Student: The target is a BON domain-containing protein from Blastopirellula: MSAADRCLELANRVRHALELLGYPDLNHISCEASSTDEITLRGSTNSLYLRQAAHAVAQHVPGVQKVRNRIVVLDSAQPAV

The starting nanobody, numbered sequentially, is: QVQLQESGGGLVQAGGSLRLSCAASGTSFRIIATGWYRQAPGKERELVAGILSNGLTHYADSVKGRFTISRDNAKNTVYLQMNSLKPEDTAVYYCAVLALDRDVPLALFTYWGQGTQVTVSS

Modelled complex:
Amino acid sequence: MSAADRCLELANRVRHALELLGYPDLNHISCEASSTDEITLRGSTNSLYLRQAAHAVAQHVPGVQKVRNRIVVLDSAQPAV
Amino acid sequence: QVQLQESGGGLVQAGGSLRLSCAASGTSFRIIATGWYRQAPGKERELVAGILSNGLTHYADSVKGRFTISRDNAKNTVYLQMNSLKPEDTAVYYCAVLALDRDVPLALFTYWGQGTQVTVSS
């Protein structure tokens, strides 16, 4: 199996794991393997919960060693203080 | 492997309250996320509320302000407090967990409970 095929397989596993959460707001989050063991998440969401949920799921998918989380939280006006 | 036991369902009048419990048991697992889902007759199952291992919570718009999800880590139990119940909340409620099996490097699984009926009468 080529390195490109392993990257596609890893990204597919992460996508399926994100689907298991069942959060419609995550449907537009892209996941790409930047190497055979590294996943980058991109997109936007309206809550810190959703960004952290996507990260936690991706991090625990078998074969993922590193997660780069580039999801932007658009509703950052939520109380932080 | 994770086993889930739901409890707390039943019949309640509109405006009333119920508290659902989801107790997780088993060996060699780490829970990443827990969710409560519901399915009304003729409808698709929908996420009601979720909680991450770090304590962050999420709610469906239809239950915000009325339902509260919480966790007791010592008991491996997640609760759904349902206040101001409406007939539209009538459904079978399911607990689901996303968990890592520590003994198997490829074992990230979703486990489902059997469901508990909630019926809200007018």

Tutor: Every structure and effect on binding here comes from computation rather than experiment.

Student: The first variant changes F to Y at position 109 and T to K at 110, in CDR3, where the starting design has no reliable placement on the target. Is predicted binding weaker?

Tutor: No, stronger, and this becomes the template, our best design so far. K110 grazes the target's L20 and L21, while Y109 makes no consistent contact. Neither replacement can be credited alone.

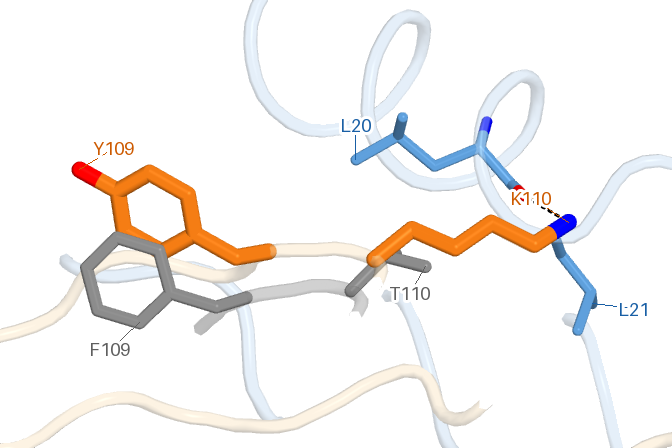
T to K at 110 and F to Y at 109 near target L20 and L21, with old side chains gray, new ones orange and target residues blue. Only one of the repeated predictions is pictured each time, with dashes for its possible hydrogen bonds; only those that persist from model to model count as bonds in the text.

Student: Next is H to D at position 58, in CDR2, where histidine rests against target Y49. Is computed affinity enhanced?

Tutor: Yes, greatly, and the template takes D58. It still touches Y49, and binder L108 gains contact with target V57. A smaller, acidic side chain may let the whole nanobody settle better.

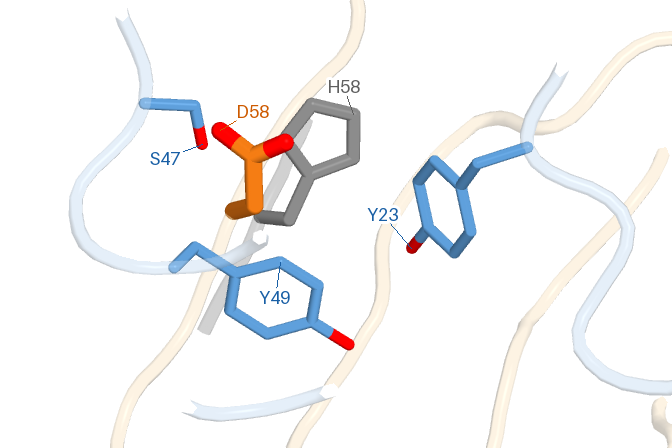
H to D at 58, with target Y23, S47 and Y49.

Student: What about L to Q at position 98 and K to D at 110? L98 meets target L20, L21 and V57; K110 lies against L20 and hydrogen-bonds to its backbone. Is modelled binding tighter?

Tutor: No, far looser, with no dependable placement. Glutamine brings polarity to a hydrophobic patch, and aspartate cannot donate lysine's hydrogen bond. Either could be responsible.

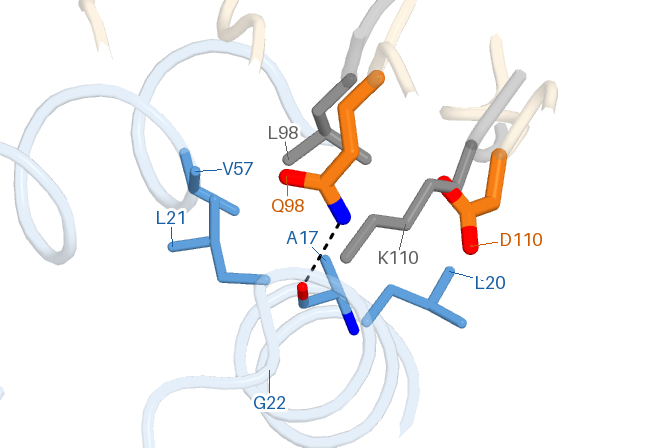
L to Q at 98 and K to D at 110, with target L20, L21 and V57.

Student: Take R to S at position 30, in CDR1, and L to Y at 98. R30 touches target H60, and L98 that hydrophobic patch. Is predicted binding weaker?

Tutor: Yes, much weaker, and the binding arrangement becomes uncertain. Tyrosine may be too bulky for the patch, though losing arginine could also matter.

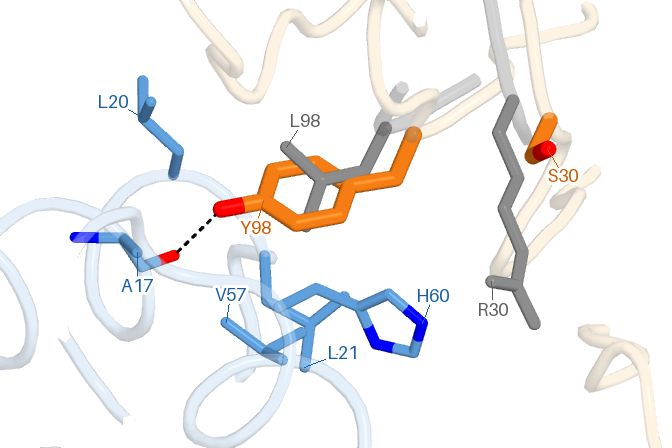
L to Y at 98 and R to S at 30, with target L20, L21, V57 and H60.

Student: Now L to D at position 56 and L to V at 106. L56 contacts target L48, Y49 and Q52, and L106 contacts P62. Is expected affinity enhanced?

Tutor: No, comparable, so the template stays. D56 retains only Y49, while V106 still reaches P62. Neither leucine seems essential.

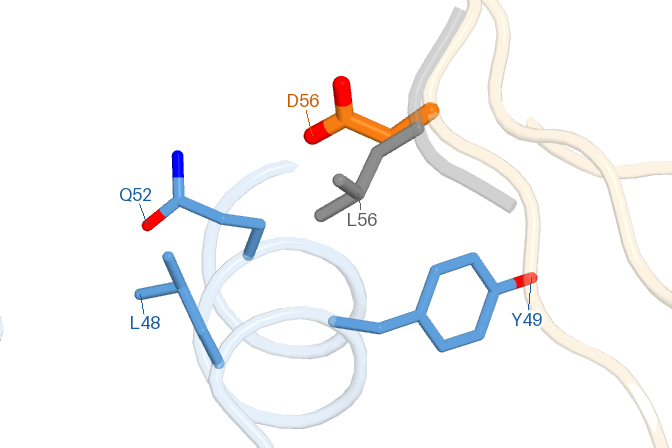
L to D at 56, with target L48, Y49 and Q52.

Student: With L to G at position 106, where leucine leans on target P62, is modelled binding tighter?

Tutor: No, looser. Glycine only skims the target's H60 and P62. Lost hydrophobic contact or added loop flexibility may cost something in this template.

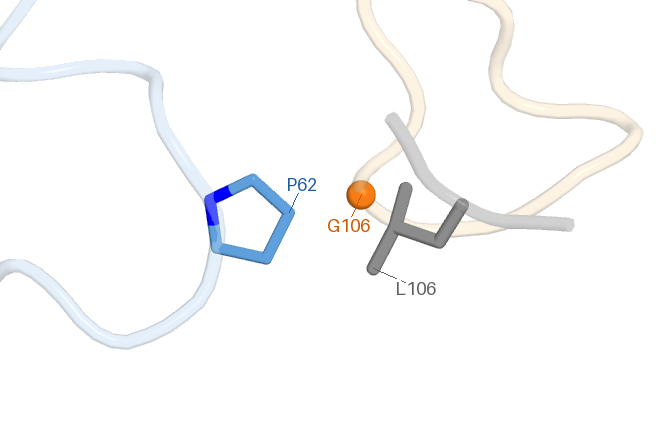
L to G at 106, with target P62.

Student: Consider L to W at position 98 and Y to V at 109. L98 sits against target L20, L21 and V57, and Y109 brushes L20. Is predicted binding weaker?

Tutor: Yes, by a wide margin, and no clear placement emerges. Tryptophan plausibly crowds the patch, but valine's share is unknown.

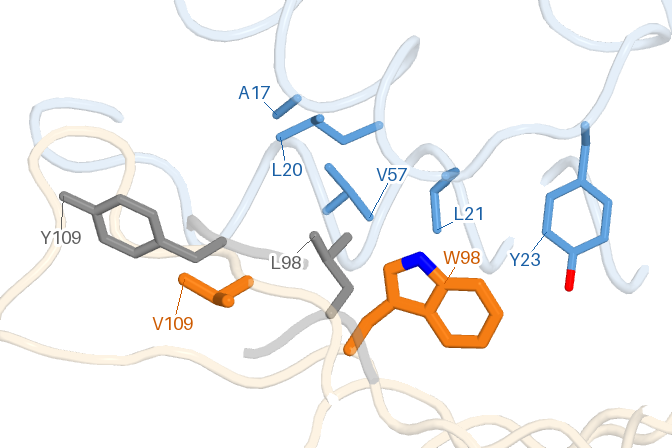
L to W at 98 and Y to V at 109, with target L20, L21 and V57.

Student: How about D to I at position 58 and K to V at 110? D58 touches target Y49, and K110 bonds to the L20 backbone. Is computed affinity enhanced?

Tutor: No, sharply diminished, without a trustworthy binding arrangement. Valine's side chain cannot make that hydrogen bond, and isoleucine may suit position 58 poorly; the effects cannot be separated.

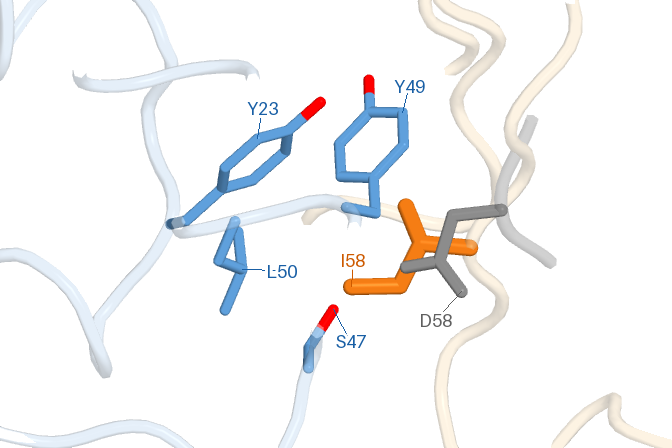
D to I at 58, with target Y23, S47, Y49 and L50.

Student: Then comes L to I at position 108, where leucine contacts target V57, H60 and V61. Is modelled binding tighter?

Tutor: Yes, tighter, and I108 joins the template. It keeps those partners and adds A17, while binder I32 gains target V57. Branching nearer the backbone apparently fits this largely hydrophobic surface better.

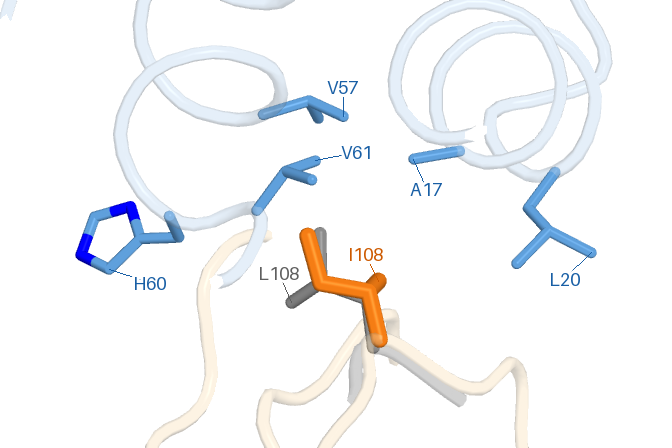
L to I at 108, with target A17, V57, H60 and V61.

Student: Suppose we change D to W at position 58, beside target Y49, and K to H at 110, which bonds to target L20. Is predicted binding weaker?

Tutor: Yes, far weaker, and the nanobody has no convincing position. Tryptophan may be too large, or histidine too short to reach the backbone.

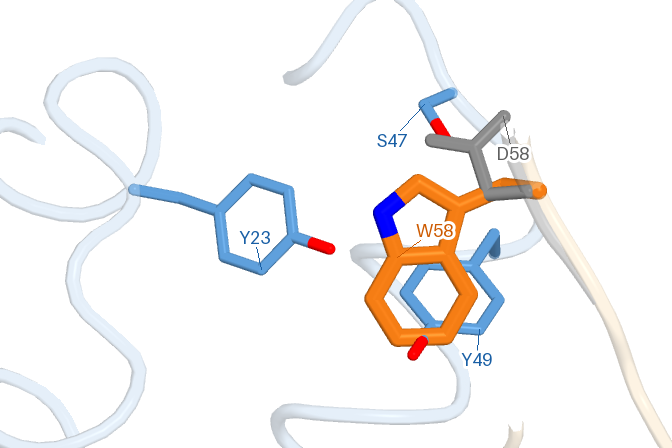
D to W at 58, overlaid on the template's pose, with target Y23, S47 and Y49.

Student: Next are L to V at position 56 and L to E at 100. L56 now touches target Y49 and Q52, and L100 touches P62. Is expected affinity enhanced?

Tutor: No, greatly diminished. V56 keeps only Y49, E100 just grazes H60 and P62, and binder I108 loses V57. Since position 56 tolerated aspartate earlier, I suspect the charge at 100 beside nonpolar proline, though that is an inference.

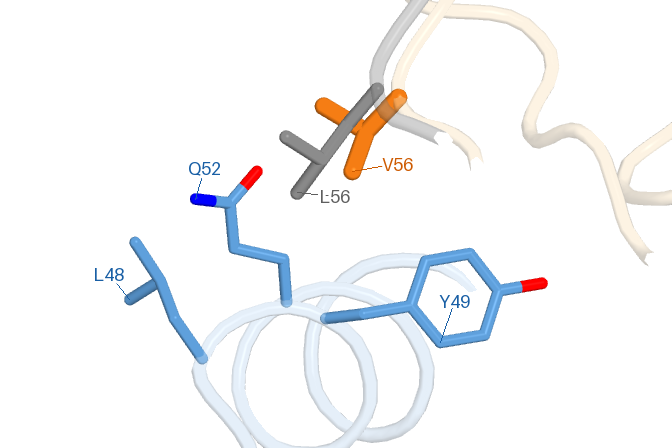
L to V at 56, with target L48, Y49 and Q52.

Student: What of R to I at position 30 and V to A at 104? R30 now only brushes target H60, and V104 has no lasting contact. Is modelled binding tighter?

Tutor: Yes, tighter, and both enter the template. I30 likewise brushes H60, and A104 has no regular partner, so the contacts do not explain the gain.

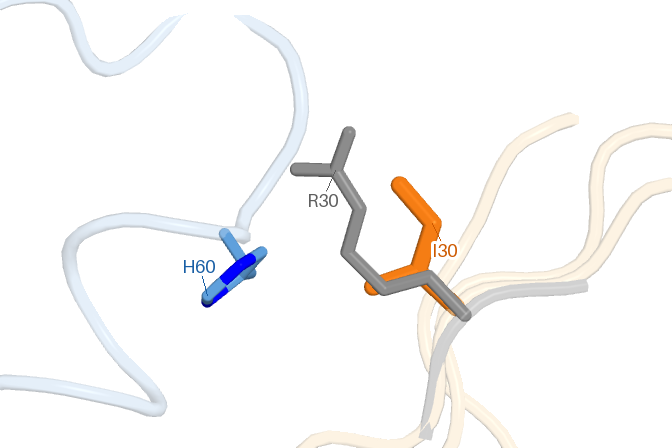
R to I at 30, with target H60.

Student: Does G to T at position 50, in CDR2, where glycine lightly touches target Y23 and Y49, weaken predicted binding?

Tutor: Yes, greatly. T50 hydrogen-bonds to both tyrosines, and binder D58 to Y23. However, the binder's I32, L52 and I108 lose contact with target A56, Q52 and V57, respectively. The added side chain probably shifts the nanobody, costing more in packing than the bonds repay.

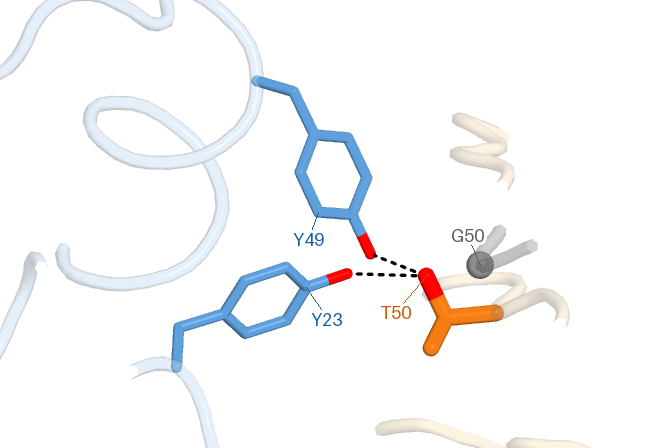
G to T at 50, with target Y23 and Y49.

Student: We return to L to G at position 106, with leucine still against target P62. Is computed affinity enhanced over the current template?

Tutor: No, comparable, and leucine stays. Glycine makes only faint contact with P62. The same replacement hurt earlier, so its cost may depend on the rest of the binder, which has since changed at 30, 104 and 108.

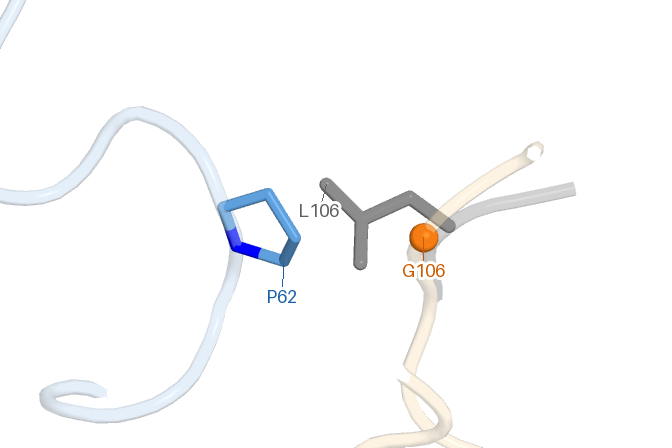
L to G at 106, with target P62.

Student: Take L to F at position 98 and K to G at 110. L98 contacts target L20, L21 and V57, and K110 bonds to L20. Is modelled binding tighter?

Tutor: No, much looser. F98 keeps L20 and L21 but misses V57, while G110 skims L20 without the hydrogen bond. Both losses may contribute.

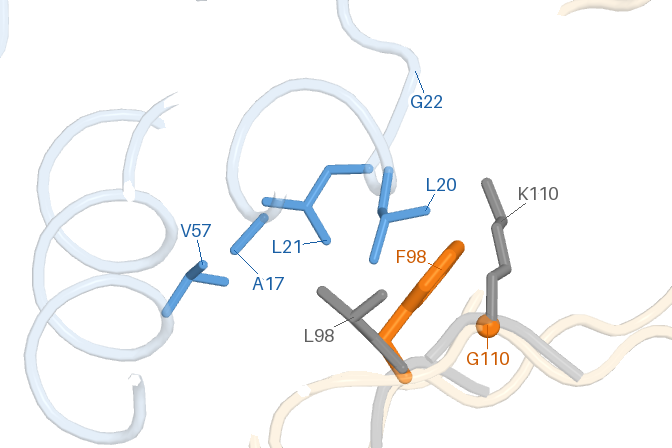
L to F at 98 and K to G at 110, with target L20, L21 and V57.

Student: Now N to K at position 54 and Y to W at 109. N54 grazes target Q52, and Y109 grazes L20. Is predicted binding weaker?

Tutor: No, about the same, so the template stands. K54 has no consistent contact, W109 still grazes L20, and binder L98 loses V57. Both replacements probably sit at the interface's edge.

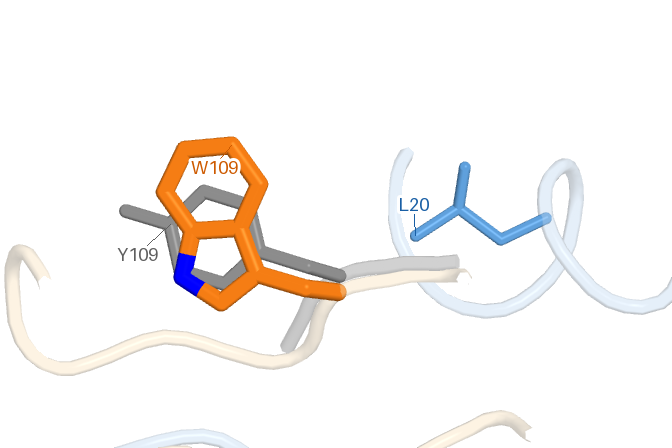
Y to W at 109, with target L20.

Student: Which design is best overall?

Tutor: The one carrying I30, D58, A104, I108, Y109 and K110. It is predicted to bind far better than the start, with a confidently modelled interface: QVQLQESGGGLVQAGGSLRLSCAASGTSFIIIATGWYRQAPGKERELVAGILSNGLTDYADSVKGRFTISRDNAKNTVYLQMNSLKPEDTAVYYCAVLALDRDAPLAIYKYWGQGTQVTVSS

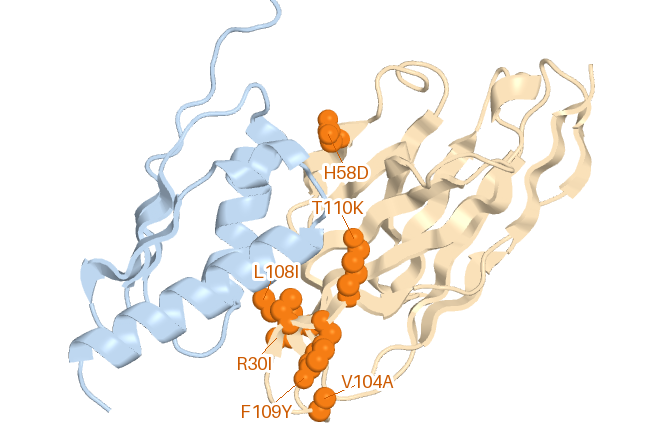
The final complex, with the target pale blue, the binder pale orange and side chains differing from the start as orange spheres.

Student: What does this target want from a binder?

Tutor: The predictions favor aliphatic side chains against its helices: L98 on target L20, L21 and V57; I108 on A17, V57, H60 and V61; and I32 on A56, V57 and H60. K110 adds a long hydrogen-bond donor for the L20 backbone, and L100 and L106 cover target P62, with 106 apparently more forgiving.

Around target Y49, they favor aspartate at 58 and glycine at 50. Binder L52 and L56 also rest on Y49, the I51 backbone hydrogen-bonds to it, and framework L47 meets target Y23.

They discourage aromatic or polar residues at 98, replacing K110, large hydrophobic residues at 58 and charge at 100, although all of that evidence comes from paired replacements. They also warn against gaining hydrogen bonds at the expense of close packing.